Q: The target is a DUF1488 domain-containing protein from Methylobacterium, possibly a single domain of it: MAHDGNSLQFDLEEVAPGEFIIAVAWREKKLGSLYLRGDRPYATAFLEAARRRIVLAIAGDGPGDVDGQVRRELIDLSRSLPQPRG

The starting binder is a nanobody, numbered sequentially rather than by an antibody scheme: QVQLVESGGGVVQTGDSLMLSCTVSGHISSINIMGWFRQTPRKQREFVAAINSVGDSTIYGNSVKGRFTVSRDNAKNMVYLRMNSLKPEDTAVYFCAVSDSVGVNGIGERMFDYWGQGTQVTVSS

Computed backbone of the complex, before any changes:
């Protein structure tokens, strides 16, 4: 059920050809997602980069604010909506 | 748990303006990116516009850029689409949608989790 305070989870799903959702959860509670277009190697690399960024961000604050820190990082990743690409 | 209701559709003339509204209710995440899509009988659903949660970043589909404006009022939980210089090609059912996903390098309908029922806009010659 709920974890006892030590599990940050990332789940990559290809929801259509070339479209991916990376779900981010803490203690099995989903905090948000990333939507991206590309191939699977690109999506995997993006997941690894986002994971490193979020892990580093929460290491400085301790486990008591993981929810808030993860949400802030997801929002920061959304500061500008991406332009459609041809 | 999330409900979206569009309003403001109708029949207008070429060159007219029209504003659509979308009321959002229920429990939404702090990410909550809002979008507008449209559908004609012969085509797949087309992206129209999107706006981020705070309302300071917007993006438009190429066919409406410069004519349509998306905005939101977070105090009222409403999202708007102002449509200017309407053309017959803008005739469609317009849908409001909400996403709990951050769009990294693109926007598409599979990004959006909750959808309204749609409102018809018909632009006469």
């Amino acid at each position: 059920m709920a974890h006892d305070g030590n599990s940050l989870q990332f789940d990559l799903e290809e929801v259509a050809p070339g479209e991916f959702i990376i779900a981010v959860a803490w203690r099995e509670k989903k905090l948000g997602s990333l939507y991206l277009r590309g191939d699977r190697p690109y999506a995997t690399a993006f997941l690894e980069a986002a994971r490193r960024r979020i892990v580093l961000a929460i290491a400085g604050d301790g486990p008591g604010d993981v929810d808030g820190q993860v949400r802030r990082e997801l929002i920061d990743l959304s500061r500008s909506l991406p332009q459609p690409r041809g | 748990q999330v409900q979206l209701v569009e309003s403001g559709g109708g029949v207008v003339q070429t060159g007219d303006s029209l504003m659509l509204s979308c009321t959002v209710s229920g429990h939404i995440s702090s990410i909550n990116i809002m979008g507008w899509f449209r559908q004609t009988p012969r085509k797949q659903r087309e992206f129209v516009a999107a706006i981020n949660s705070v309302g300071d970043s917007t993006i438009y589909g190429n066919s409406v850029k410069g004519r349509f404006t998306v905005s939101r009022d977070n105090a009222k939980n409403m999202v708007y689409l102002r449509m200017n210089s309407l053309k017959p090609e803008d005739t469609a059912v317009y849908f409001c949608a909400v996403s709990d996903s951050v769009g990294v390098n693109g926007i598409g309908e599979r990004m959006f989790d909750y959808w309204g029922q749609g409102t018809q806009v018909t632009v006469s010659s």

Where do they meet?

A: The binder's CDR3 runs along the target strand from S33 to R37, pairing backbones and reaching target F46 and a neighboring helix. CDR1 touches that helix at target L74, while CDR2 meets the target loop from L81 to P84. All structures and binding outcomes here are computed predictions, not measurements. Each variant is compared with the parent, the best design so far, and replaces it only by scoring above it.

Q: Binder N105 contacts target L36 and hydrogen-bonds to the backbone of target R37, while R110 touches target A16 and forms a salt bridge with E19. What does N105Q/R110K do?

A: Predicted affinity decreases. Q105 makes backbone hydrogen bonds with target Y35 and R37, but K110 only grazes the target. The lost salt bridge may matter, though neither mutation is isolated.

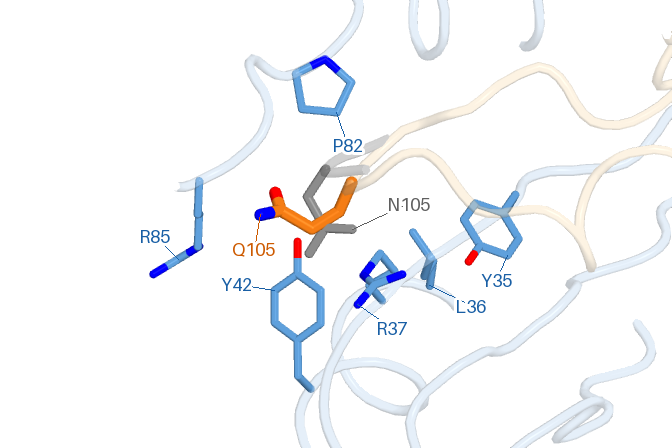
N105Q near target Y35, L36 and R37, with the old side chain gray, the new orange and target residues blue. Throughout, dashed lines are the polar contacts of just the one model drawn; the text counts only contacts that most of the models share.

Q: Binder S30 brushes target R71 and I75, and M111 rests on target Y35. How does S30P/M111L fare?

A: It scores far below the parent, with no reliable binding pose. Proline could distort CDR1, or leucine could fit the tyrosine poorly.

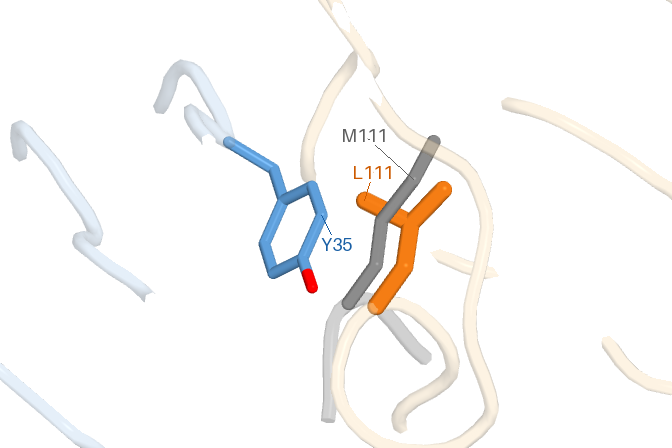
M111L beside target Y35.

Q: What about S57D/R110G? Binder S57 hydrogen-bonds to the backbone of target L81, and R110 pairs with target E19.

A: It is expected to reduce affinity. D57 touches target S80 instead, and G110 hardly reaches the target. Either lost polar interaction could be responsible.

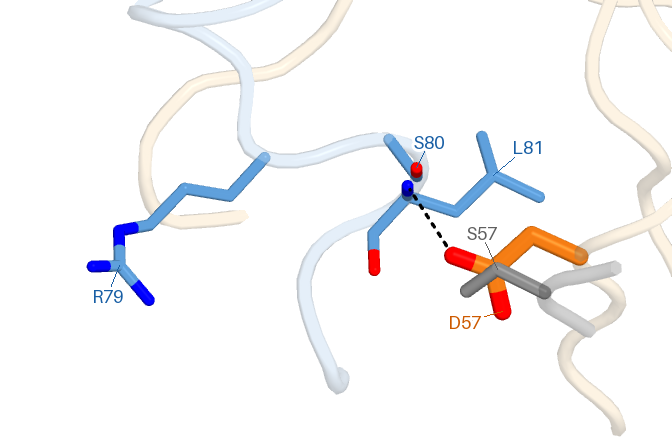
S57D near target R79, S80 and L81.

Q: G103E/I107K changes a glycine that skims target Y35 and P82, and an isoleucine that touches P82 and hydrogen-bonds through its backbone to target R37. What happens?

A: Predicted affinity decreases sharply, and the binder cannot be placed with confidence. Charges may be unwelcome against this partly nonpolar surface.

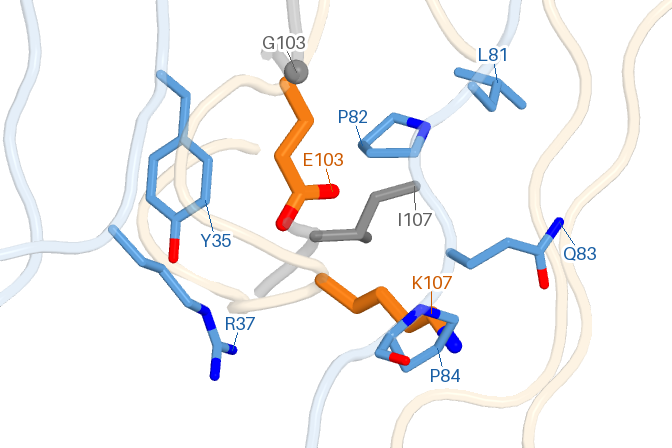
G103E/I107K overlaid on the parent's pose, near target Y35, R37 and P82.

Q: Binder S101 touches target S33. V102 pairs backbones with target S33 and Y35 and contacts L77 and S78. And S101I/V102L?

A: This scores above the parent and replaces it. In a shifted pose, I101 lies against target I21, S33, L34 and Y35. L102 keeps the backbone pairing and now meets target L34, L74 and I75. The larger aliphatic pair probably buries more nonpolar surface, outweighing a few contacts lost elsewhere.

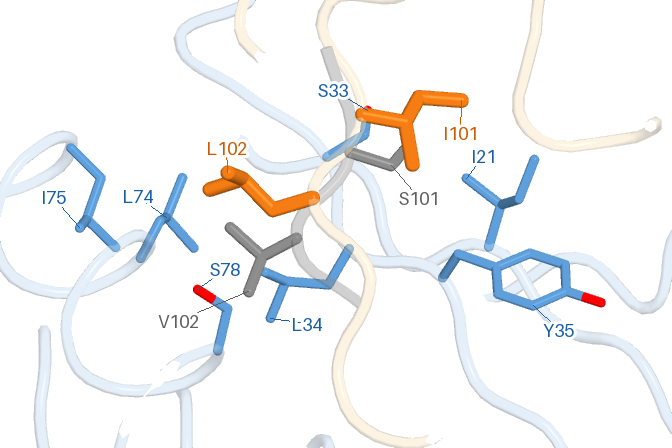
S101I/V102L among target I21, L34, Y35, L74 and I75.

Q: In this parent, binder D56 forms a salt bridge with target R79. What does D56Y do?

A: Predicted affinity is essentially unchanged. Y56 finds no lasting contact, which suggests that the salt bridge contributes little.

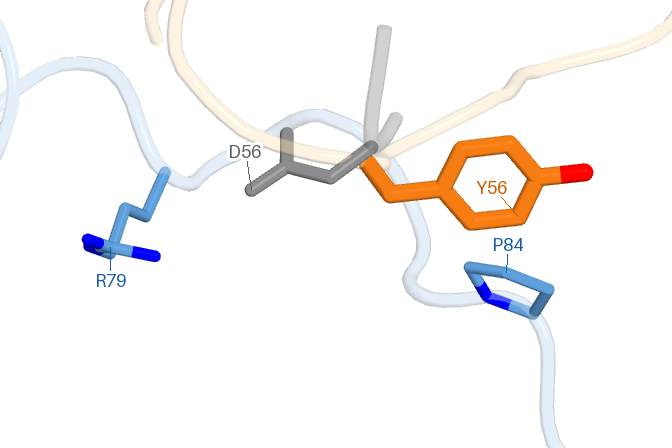
D56Y near target R79 and P84.

Q: How about L102F, where the leucine sits against target L34, L74 and I75?

A: It scores below the parent. F102 keeps the backbone pairing and target L74 and I75, but trades L34 for S78, and binder I101 loses target I21. The rigid ring probably fits between strand and helix less well than leucine.

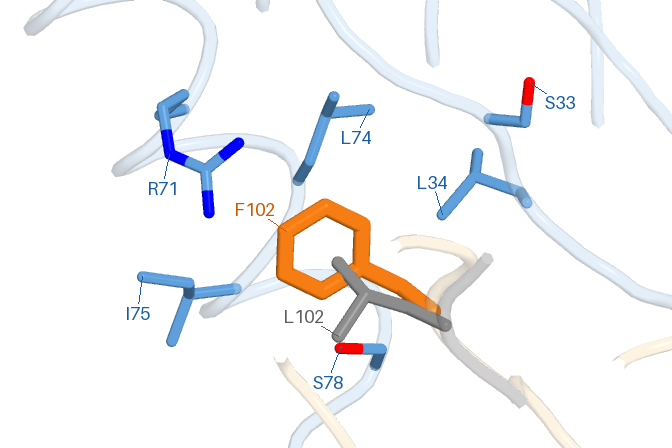
L102F between target L34, L74, I75 and S78.

Q: Binder G103 makes only glancing contact with target Y35 and S78. What follows from G103I?

A: It is expected to enhance affinity and becomes the parent. The pose shifts, I103 meets target L81, and binder S57 and I59 settle against that leucine too. Added nonpolar contact may help, as may a stiffer CDR3 once glycine is replaced.

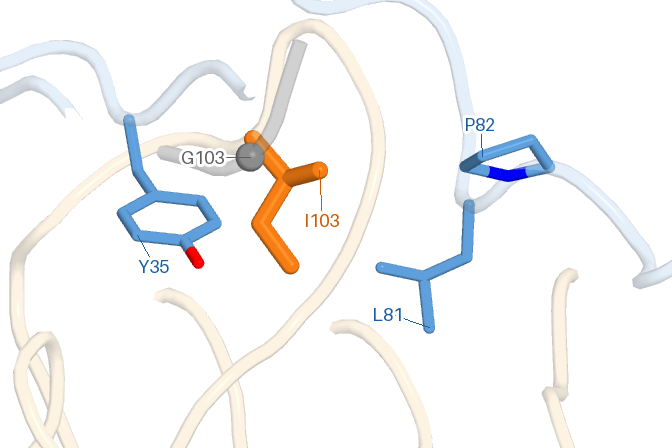
G103I near target Y35, L81 and P82.

Q: And T58I, at a threonine that just brushes target L81?

A: It scores about level with the parent. I58 has no persistent contact, and a pose shift takes binder S57, I59 and I103 off target L81. Those contacts therefore seem dispensable.

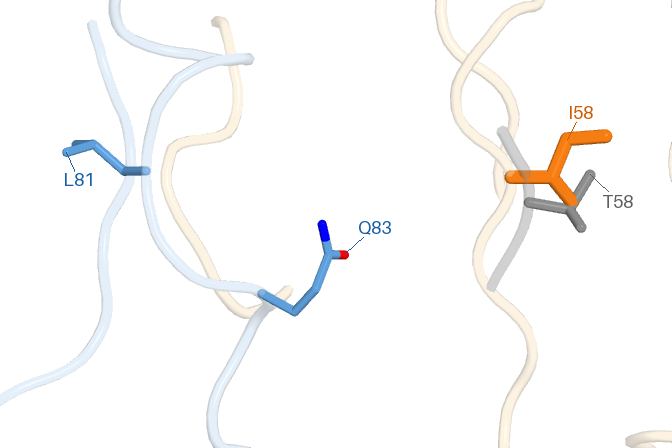
T58I near target L81 and Q83.

Q: Binder R110 now lies against target V15 and hydrogen-bonds to its backbone. What does R110G do alone?

A: Predicted affinity decreases. G110 only skims target V15, E19 and I21. Arginine's reach and hydrogen-bonding tip appear useful, consistent with both earlier variants that replaced it.

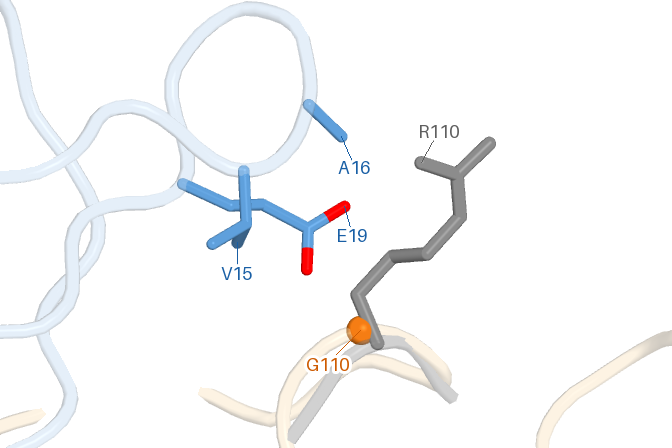
R110G near target V15, A16 and E19.

Q: Binder I103 touches target L81, while N105 contacts target L36 and bonds to the R37 backbone. How does I103R/N105L compare?

A: It scores far below the parent and yields no trustworthy pose. Arginine brings charge to a nonpolar contact, and leucine lacks asparagine's hydrogen-bonding amide. Either could be the cause.

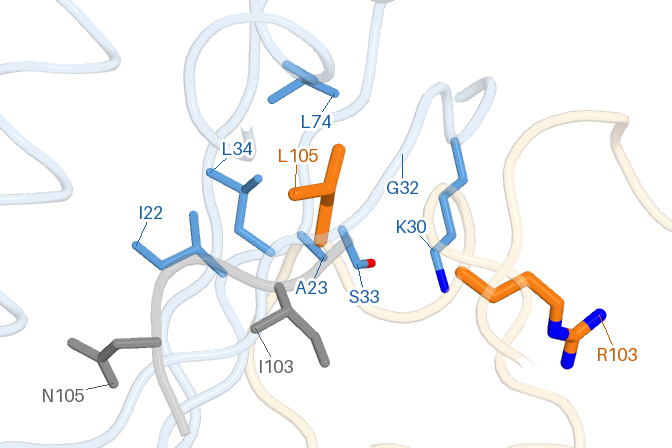
I103R/N105L overlaid on the parent's pose, with target S33, L34 and L74.

Q: N105G/I107M alters two residues that hydrogen-bond to target R37. What is the result?

A: It is expected to reduce affinity greatly, and no dependable pose emerges. This stretch of CDR3 may need its original side chains to hold its shape, but the two effects cannot be separated.

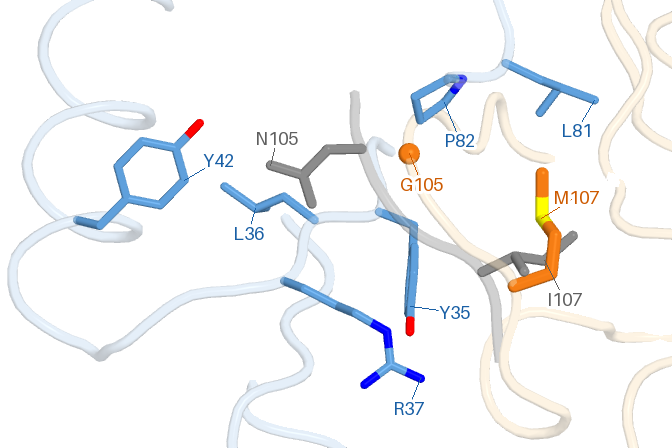
N105G/I107M overlaid on the parent's pose, near target Y35, L36 and R37.

Q: Binder I33 rests on target L81, whereas I51 has no regular contact. What about I33P/I51G?

A: Predicted affinity decreases steeply. Neither new residue engages the target, binder I103 loses target L81, and N105 no longer packs against target R37. Proline and glycine may disturb the nanobody's own structure beneath its loops.

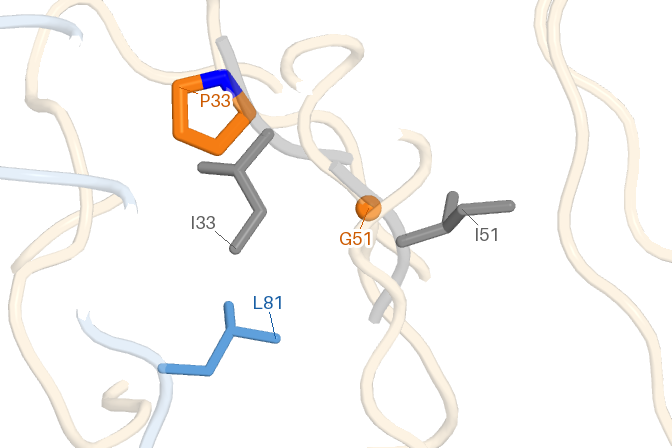
I33P/I51G near target L81.

Q: Binder I107 bonds to target R37 through its backbone. What does I107G do?

A: It scores well below the parent, a large drop. The hydrogen bond disappears, and G107 merely grazes target Y35 and R37. Glycine has the same backbone groups, so isoleucine's side chain probably helps hold them in position.

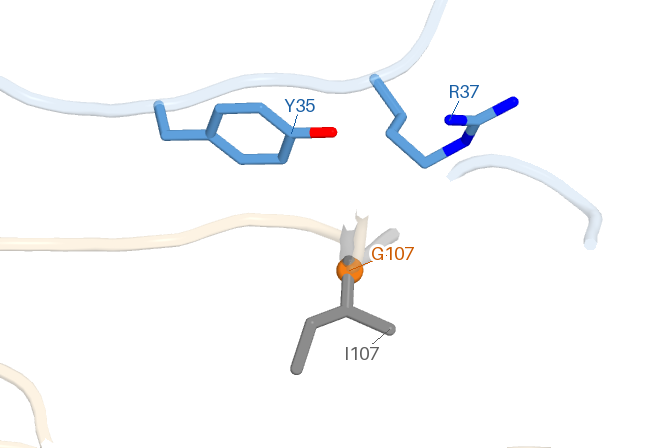
I107G beside target Y35 and R37.

Q: And M111I, where the methionine lies on target Y35?

A: It is expected to reduce affinity. I111 still touches target Y35, but binder R110 stops packing against target V15. Unbranched, flexible methionine may fit better here, which would also agree with the earlier leucine variant.

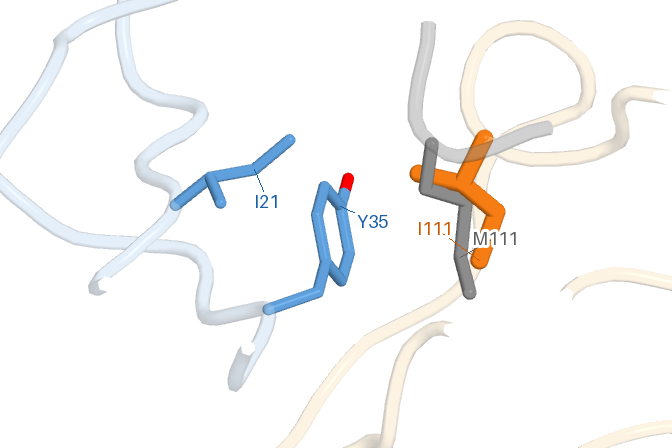
M111I near target I21 and Y35.

Q: Neither binder N32 nor G55 has a consistent target contact. How does N32Y/G55D fare?

A: Predicted affinity increases, making this the parent. Y32 only brushes target I75, D55 makes no lasting contact, and the shifted pose separates binder S57, I59 and I103 from target L81. The contacts do not explain the gain.

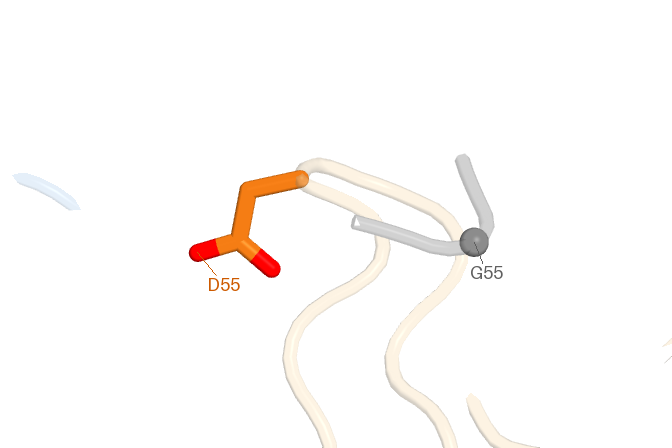
G55D, with the earlier binder overlaid on the new pose and no target residue close enough to draw.

Q: Binder L102 still meets target L34, L74 and I75, and G106 skims target Y35 and R37. What does L102F/G106H do?

A: It scores far below the parent. The pose shifts: H106 hydrogen-bonds to target R37, and F102 touches more residues, including target G32 and R71. However, both F102 and binder V104 lose their backbone pairing with target Y35, and V104 leaves target L34 and L36. The new contacts apparently cannot make up for the disrupted pairing.

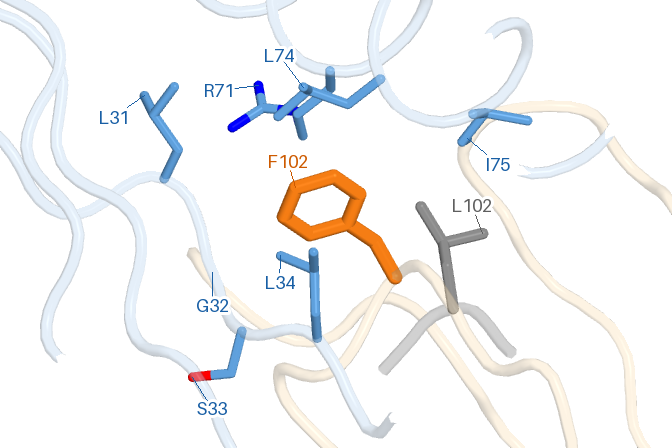
L102F among target G32, S33, L34, R71, L74 and I75.

Q: Which design is best overall?

A: The one carrying N32Y/G55D/S101I/V102L/G103I scores far above the start, with a confidently predicted interface: QVQLVESGGGVVQTGDSLMLSCTVSGHISSIYIMGWFRQTPRKQREFVAAINSVDDSTIYGNSVKGRFTVSRDNAKNMVYLRMNSLKPEDTAVYFCAVSDILIVNGIGERMFDYWGQGTQVTVSS

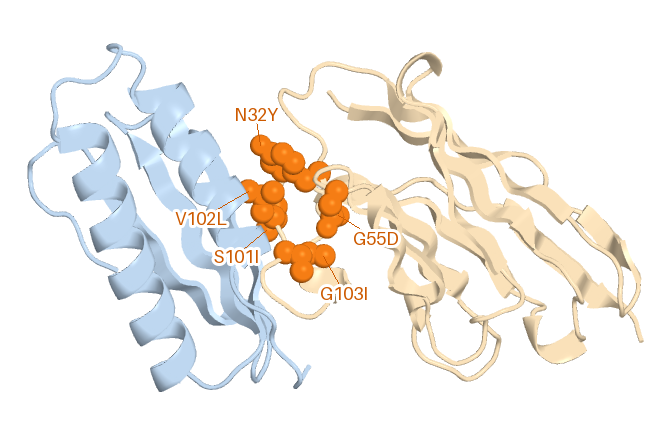
The final complex, with the target pale blue, the binder pale orange and side chains that differ from the start as orange spheres.

Q: What does this target want from a binder?

A: The predictions favor a CDR3 that pairs its backbone with target S33 and Y35 and lays aliphatic side chains alongside. Binder I101 covers target I21 and Y35, L102 fits against target L34, L74 and I75, and V104 reaches target L34, L36 and F46. Isoleucine is preferred to glycine at binder position 103, although its contact with target L81 does not persist.

Further along, they favor keeping binder N105 and I107 at target R37, R110 by target V15 and A16, and M111 on target Y35. Binder Y32 and D55 help as a pair for unclear reasons, while positions 56 and 58 tolerate the mutations tried.

They disfavor phenylalanine at binder position 102, glycine at 107 or 110, and isoleucine at 111. Charge at 103 and proline in CDR1 also look risky, though each appears only alongside another mutation.